# Supplementary Note: Nanobody Replacements on the Pro-Loop and Helix Face of a Polyketide Cyclase

## The covered surface

The nanobody covers a patch where an exposed loop, one face of a helix and the edge of neighbouring strands come together. The target is a polyketide cyclase from *Planotetraspora*. All structures and binding outcomes described here were computed by a structure prediction model, not measured.

Target sequence: MSSPSLPEPVAAYLRAKRAHDSEGLVGTLTEDAVIIDDGNRHQGADAIRAWNDEASKKVRATYDVKEVKEAGGRTLVSVEVGGDFPGSPVVLGFEFTVDGDKISALTIAP

Starting nanobody: EVQLVESGGGLVQAGGSLRLSCVASGIILSDNVMAWYRQPPGNERDWVATIGYWITALADSVKGRFTVSRDNAKNTLYLQMNSLEPEDTATYYCWDDDNKIWGQGTLVTVSS

Structure prediction before any mutation:
Amino acid sequence: MSSPSLPEPVAAYLRAKRAHDSEGLVGTLTEDAVIIDDGNRHQGADAIRAWNDEASKKVRATYDVKEVKEAGGRTLVSVEVGGDFPGSPVVLGFEFTVDGDKISALTIAP
Amino acid sequence: EVQLVESGGGLVQAGGSLRLSCVASGIILSDNVMAWYRQPPGNERDWVATIGYWITALADSVKGRFTVSRDNAKNTLYLQMNSLEPEDTATYYCWDDDNKIWGQGTLVTVSS
Repeated sequence: MSSPSLPEPVAAYLRAKRAHDSEGLVGTLTEDAVIIDDGNRHQGADAIRAWNDEASKKVRATYDVKEVKEAGGRTLVSVEVGGDFPGSPVVLGFEFTVDGDKISALTIAP
Repeated sequence: EVQLVESGGGLVQAGGSLRLSCVASGIILSDNVMAWYRQPPGNERDWVATIGYWITALADSVKGRFTVSRDNAKNTLYLQMNSLEPEDTATYYCWDDDNKIWGQGTLVTVSS
């Protein structure tokens, strides 16, 4: 059974995230992309690279897609995040905004 | 050396709100993965919320009602509890996952 259809930049983002590949992850983003992680704002390639590098050093988390929905130009992905942290595994919402062939915004929240 | 001190518990009617605080010393709280747990009377300690680096997560039973946050200037972790139910009655504990240290707990009693 094939996975739910994801816009290519979203699929590429999740592949890079699973691989802990910060350069690949930043490559899926527009120049001024913003990632909001429950109120913490990371904007632009350098900030997002640093955030992802630090996260990967602290926790080698796993990311399993559970559900994908398209709504009003946004892609909403339910991702099960597992790792060595209290409450693992948990399902988090990843809400992507795609601009052309790249991601311009991502919000991660419970 | 590392200490976590919870406060803000008490008696509240169902539907009410409380904010719990956990003041840390001996660490920089914002560097660590922190969590809230609760232990209902006569039961095991249950995970409630985690906050750290890129992860903010809440147990399904409290999503939409509770919020976890922290104030780096005060080295304090918060649990905002809204729409409280009698089932939320428990001793609430702050947990530092990096140092494996518990606070001493603060009792929350929710009456009907």

Numbering is sequential along each chain. On the target, Asp84 to Gly87 form the loop, Trp51 to Lys58 lie on the helix, and Val90 to Leu92 belong to a strand; Asp38 and Pro110 lie in other loops. In the starting model, the binder's Ala35, Tyr37, Trp47 and Asp97 met target Pro86, while CDR2 ran from that proline across to the helix. This design was the first baseline. Each variant was compared with the current baseline and replaced it only if predicted to bind more tightly.

## The Pro86 loop and the Lys58 helix

The first variant carried T50Y, near the start of CDR2. Thr50 used its side chain to hydrogen-bond the backbone of target Pro86. Predicted binding was essentially unchanged, and the baseline stayed. Tyr50 instead contacted target Ile36, Glu95 and Thr107, with a hydrogen bond to Glu95, but in a different pose. The larger, still polar side chain probably found substitute partners rather than improving the original contact.

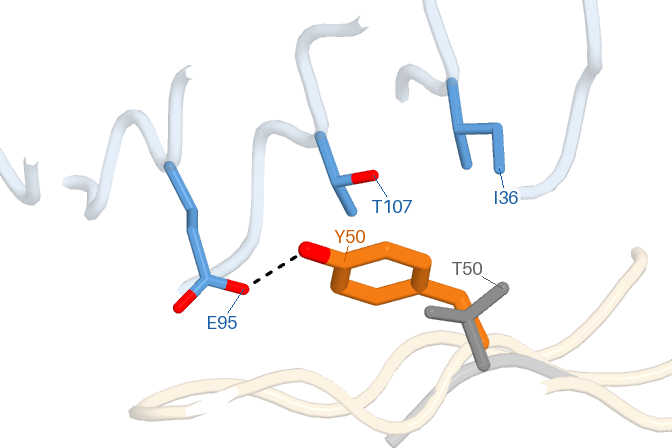
T50Y with the old binder laid onto the new pose: old side chain gray, new one orange, and target Ile36, Glu95 and Thr107 blue. Here and below, any dashes link polar atoms that lie close in one sampled model; the description keeps to bonds found in a majority of the models.

Y53G came next, at the tip of CDR2, where Tyr53 lay against target Lys58. The modelled interaction held level, so Tyr53 was retained in the baseline. Gly53 has no side chain to offer, but its backbone hydrogen-bonded target Trp51. That new bond may have offset the lost tyrosine contact.

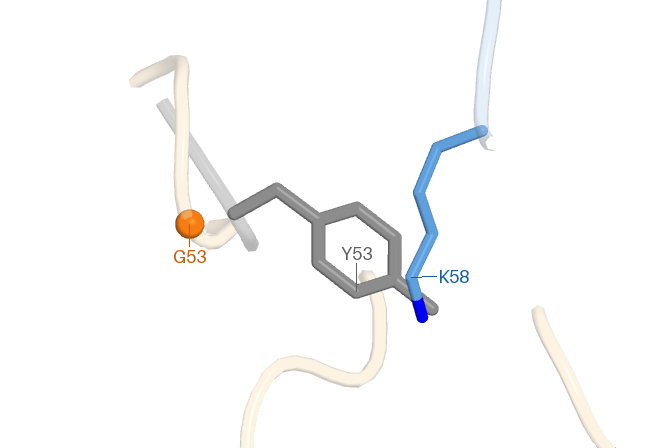
Y53G at the tip of CDR2, with target Lys58.

A paired variant, I55F + D97Y, changed CDR2 and CDR3 together. Ile55 touched target Phe85; Asp97 touched Pro86 and sat near Asp84, which has the same negative charge. This pair was predicted to weaken binding severely, and neither replacement was kept. Phe55 reached target Phe85, Val90 and Leu92, while Tyr97 contacted Asp84, Phe85 and Pro86 and hydrogen-bonded the backbone of Asp84. Elsewhere, the binder's Tyr37 lost its contact with Pro86. The richer contacts at the two changed positions do not explain the large drop.

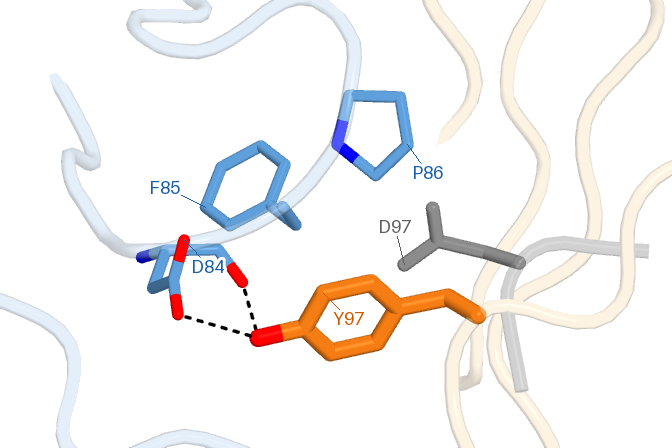
D97Y from the paired variant, beside target Asp84, Phe85 and Pro86.

A35L tested the end of CDR1, where Ala35 rested on target Pro86. The modelled interaction became far weaker, leaving alanine in the baseline. Leu35 had no steady contact with the target, and the whole pose changed. The likely problem is size: the longer side chain may not fit where alanine did.

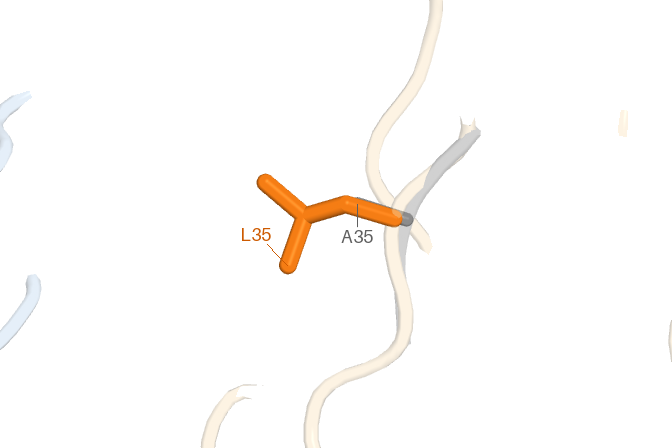
A35L with the old binder laid onto the new pose; no target residue lies close enough to be drawn.

Y53W + I55Q then altered two CDR2 residues, the first against target Lys58 and the second against Phe85. The pair was predicted to diminish binding drastically, so the baseline was unchanged. The model could not place this variant reliably, and its contacts cannot be interpreted. Polar glutamine may suit the surroundings of Phe85 less well than isoleucine, but the larger tryptophan could also have contributed.

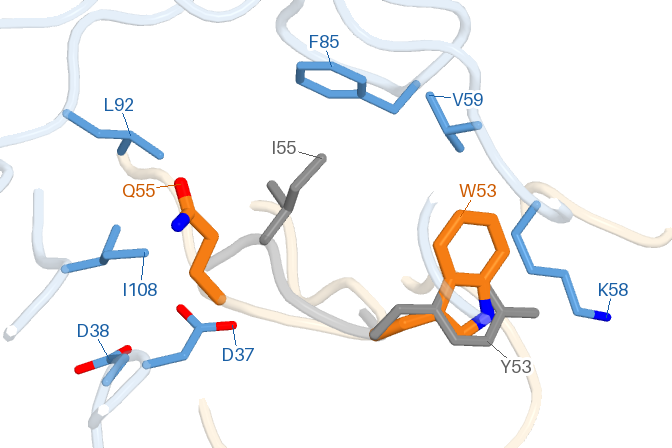
Y53W + I55Q laid onto the earlier pose, with target Lys58, Phe85 and Leu92 among the residues drawn.

V33P + T50F joined a CDR1 replacement to one in CDR2. Val33 came only marginally close to target Phe85 and Pro86, whereas Thr50 hydrogen-bonded the backbone of Pro86. Predicted binding fell by a large margin, and both original residues remained. Again, no reliable placement emerged. Phenylalanine cannot form threonine's side-chain hydrogen bond, a plausible cost, although the effect of V33P cannot be separated from it.

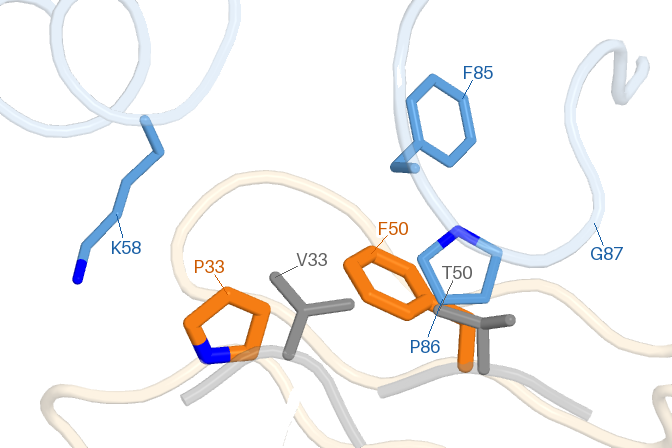
T50F + V33P, with target Lys58, Phe85, Pro86 and Gly87.

## The Asp38 edge and the helix side

A35Y + T56F changed Ala35, on target Pro86, and Thr56, which contacted and hydrogen-bonded target Asp38. The variant was predicted to bind more weakly, and the baseline stood. Tyr35 still met Pro86, and Phe56 touched target Asp38, Leu92 and Pro110, but the pose shifted. Binder Tyr37 lost Pro86 and Trp54 lost Val59. Loss of the Thr56 hydrogen bond may have contributed, as may the bulk at position 35.

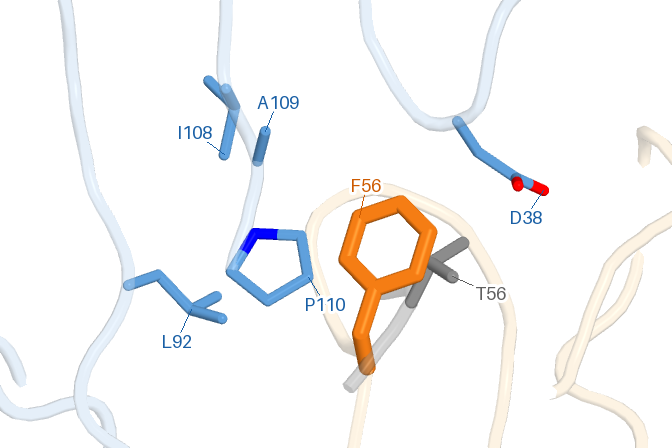
T56F from the paired variant, with target Asp38, Leu92, Ile108, Ala109 and Pro110.

T56I examined the Asp38 contact by itself. Removing threonine's hydroxyl left predicted binding about where it was, and the baseline kept Thr56. Ile56 still touched target Asp38 and added Pro110, while the binder's Asn32 gained a hydrogen bond to Lys58. Nonpolar contact with Pro110 probably helped to balance the lost hydrogen bond.

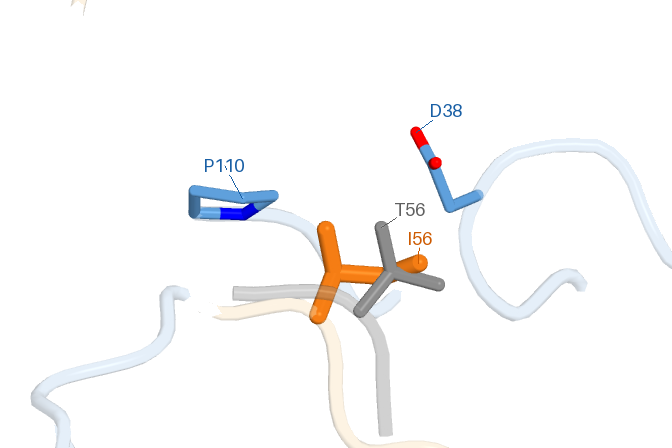
T56I at the edge of CDR2, with target Asp38 and Pro110.

Y53E + I55V returned to the residues over target Lys58 and Phe85. This combination was predicted to weaken binding, so neither replacement was carried forward. Glu53 contacted target Trp51 and hydrogen-bonded it through its backbone, but no charge pairing with Lys58 appeared. Val55 made only marginal contact with Asp37, Phe85 and Leu92. The shorter valine may cover less nonpolar surface than isoleucine, though the share due to either replacement is unknown.

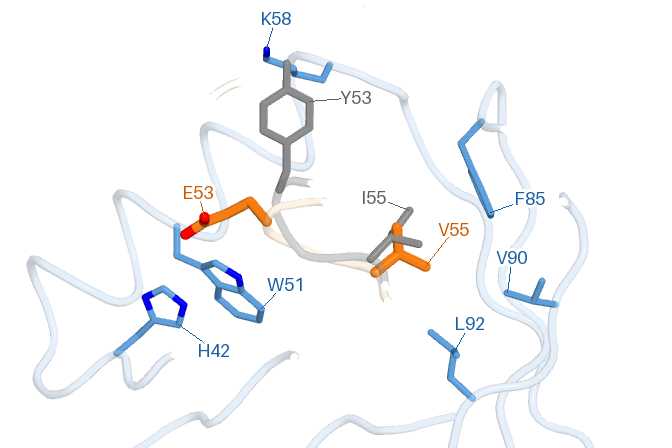
Y53E + I55V, with target Trp51, Lys58, Phe85, Val90 and Leu92 among the residues drawn.

T50R + D97T put a long, positively charged side chain in place of Thr50, the partner of Pro86's backbone, and removed the negative charge of Asp97 near target Asp84. The modelled interaction weakened greatly, and the baseline did not change. With no dependable pose, the new contacts are unknown. Arginine's size and charge may have been poorly accommodated, but the pair does not isolate this.

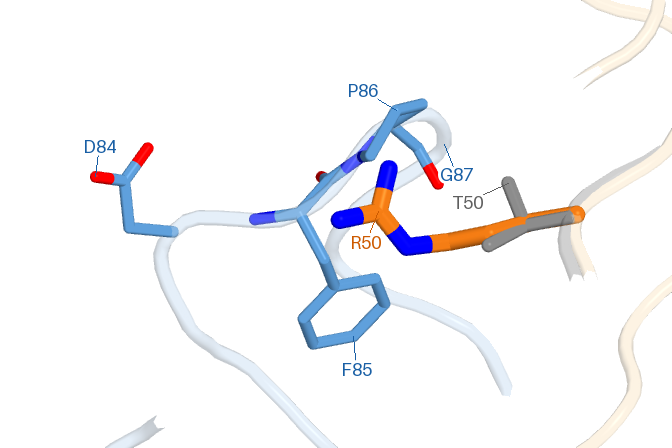
T50R laid onto the earlier pose, with target Asp84, Phe85, Pro86 and Gly87.

In Y53H, histidine replaced the tyrosine that lay on target Lys58. Predicted binding showed no appreciable change, and tyrosine remained. His53 contacted target Trp51 and Glu54, and its backbone hydrogen-bonded Trp51. Contacts farther along the helix seem to have substituted for the one with Lys58.

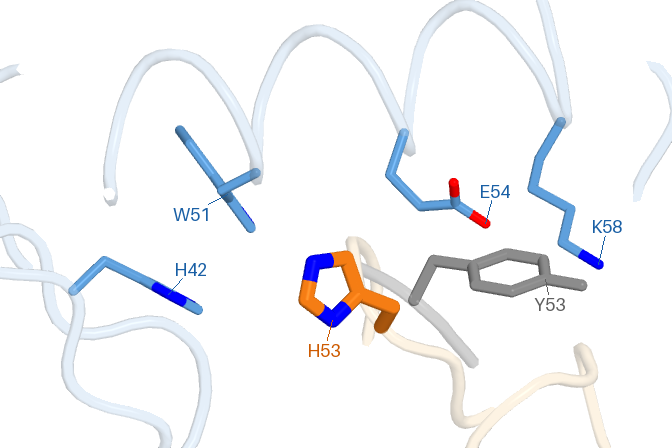
Y53H over the helix, with target His42, Trp51, Glu54 and Lys58.

Y53F + T56L made two CDR2 positions less polar, one over target Lys58 and the other at Asp38. Overall, the variant was predicted to bind about as well as the baseline, which was retained. Phe53 spread over target Glu54, Ala55 and Lys58; Leu56 touched Asp38 and Pro110 without the former hydrogen bond. Trp54 exchanged Val59 for Lys17. Added nonpolar contact may have been balanced by these losses.

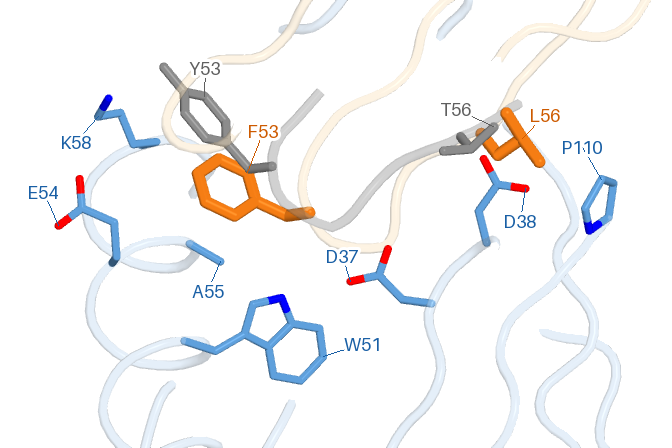
Y53F + T56L, with target Asp38, Glu54, Ala55, Lys58 and Pro110 among the residues drawn.

## From Pro110 back to the helix

L58F enlarged a side chain late in CDR2 that had made only marginal contact with target Pro110. The prediction was again level, and Leu58 stayed. Phe58 settled firmly against Pro110, and the backbone of Tyr53 gained a hydrogen bond to target Trp51. Greater aromatic surface evidently did not suffice to shift the prediction.

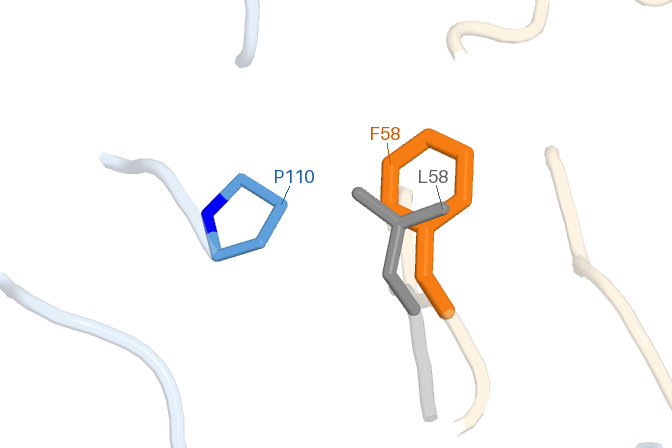
L58F beside target Pro110.

Y53F + W54P changed neighbouring residues at the CDR2 tip. Tyr53 touched target Lys58, and Trp54 touched Ala55 and Val59. The variant was predicted to bind more tightly, and both replacements entered the baseline. Phe53 now contacted target Trp51, Glu54 and Ala55, while Pro54 met Ala55, Lys58 and Val59. A compact proline beside a nonpolar aromatic ring may suit this helix face, but the pair does not show which replacement mattered more.

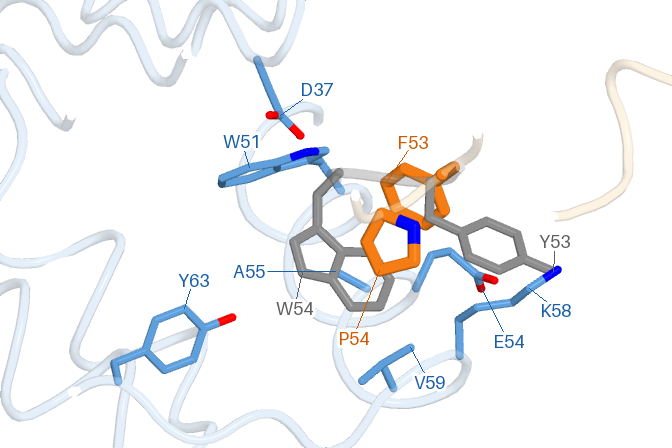
W54P + Y53F, with target Trp51, Glu54, Ala55, Lys58 and Val59 among the residues drawn.

P54L + T56Y was built on that new baseline. Pro54 rested on target Ala55, Lys58 and Val59, and Thr56 hydrogen-bonded Asp38. The pair was predicted to diminish binding, so Pro54 and Thr56 were kept. Leu54 turned to target Lys17, Trp51, Tyr63 and Ile108, and Tyr56 touched Pro110 but no longer Asp38. Binder Val33 lost Pro86, and Trp47 lost Val90. The larger side chains may have disturbed the packing at the loop.

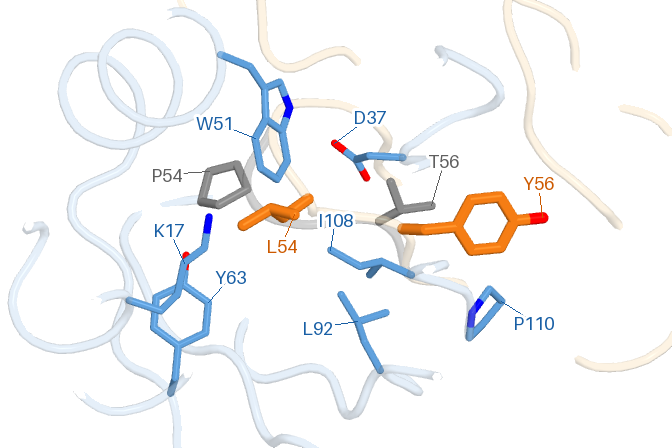
P54L + T56Y with the old binder laid onto the new pose, and target Lys17, Trp51, Tyr63, Ile108 and Pro110 among the residues drawn.

## CDR1 and CDR3 over the loop

V33F was a single replacement in CDR1, at a valine that in this baseline lay on target Pro86. It was predicted to strengthen binding, and Phe33 was carried forward. The new side chain touched target Lys58, Val59, Phe85 and Pro86, and the backbone of the binder's Asp31 hydrogen-bonded Lys58. The larger aromatic surface probably covers more of the nonpolar ground between loop and helix.

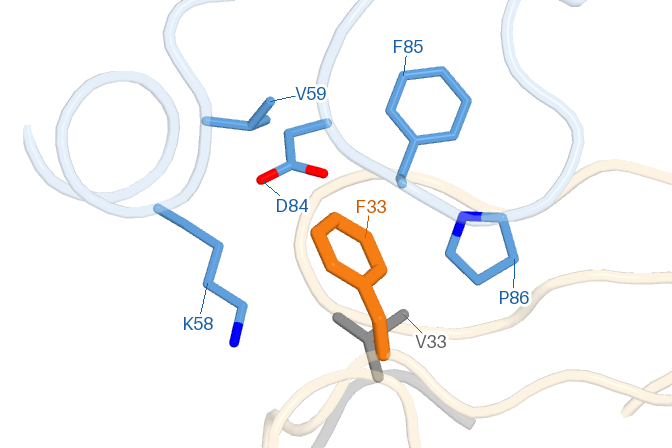
V33F in CDR1, with target Lys58, Val59, Asp84, Phe85 and Pro86.

L58Y + D97P paired the CDR2 residue on target Pro110 with the CDR3 residue on Pro86, whose negative charge lay near Asp84. The modelled interaction grew stronger, and both replacements joined the baseline. Tyr58 kept to Pro110 and Pro97 to Pro86. Binder Asp31 now formed a salt bridge with target Lys58, while Asp98 lost one. Removing the like charge may have helped, but D97Y and D97T had also removed it in pairs that fared badly, so charge alone is not a sufficient explanation.

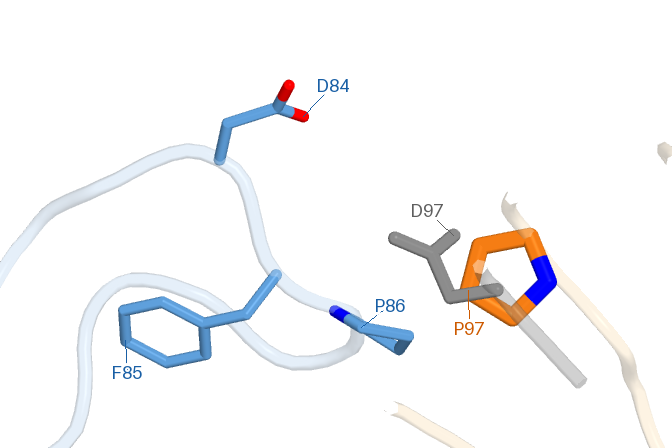
D97P in CDR3, with target Asp84, Phe85 and Pro86.

The last baseline was the best design overall, carrying V33F, Y53F, W54P, L58Y and D97P. It was predicted to bind far more tightly than the starting nanobody.

Final nanobody: EVQLVESGGGLVQAGGSLRLSCVASGIILSDNFMAWYRQPPGNERDWVATIGFPITAYADSVKGRFTVSRDNAKNTLYLQMNSLEPEDTATYYCWDPDNKIWGQGTLVTVSS

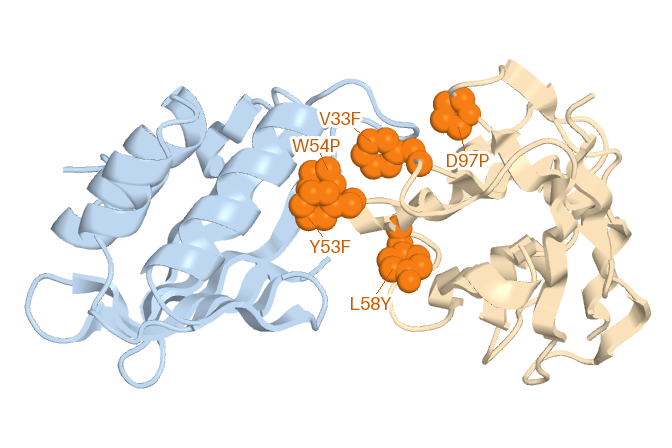
The whole final complex, with the target pale blue, the binder pale orange and the side chains that differ from the start shown as orange spheres.

## What this surface asks of a binder

The predictions favor a mostly nonpolar cover over target Pro86 and Phe85, anchored by a few polar contacts. Position 33 has the clearest lesson: a large aromatic residue was favored there on its own. Position 35 favors small alanine; leucine alone was strongly disfavored, and tyrosine appeared in a weaker pair. Thr50 is best kept for its bond to the backbone of Pro86, since no larger replacement improved the prediction.

Over the helix, position 53 tolerated several side chains, and phenylalanine beside Pro54 was the favored combination. Ile55 suits Phe85; its phenylalanine, glutamine and valine replacements all came in weaker pairs, so their separate costs remain uncertain. Thr56 offers a hydrogen bond to Asp38, although isoleucine alone was tolerated.

At position 58, an aromatic residue can cover Pro110, but phenylalanine alone brought no gain, and tyrosine was tested only alongside D97P. Proline at 97 is favored in that pairing, whereas tyrosine and threonine fell in much weaker ones. The predictions advise against bulk at position 35 and, more tentatively, against a long charged residue at position 50 or a polar one at position 55.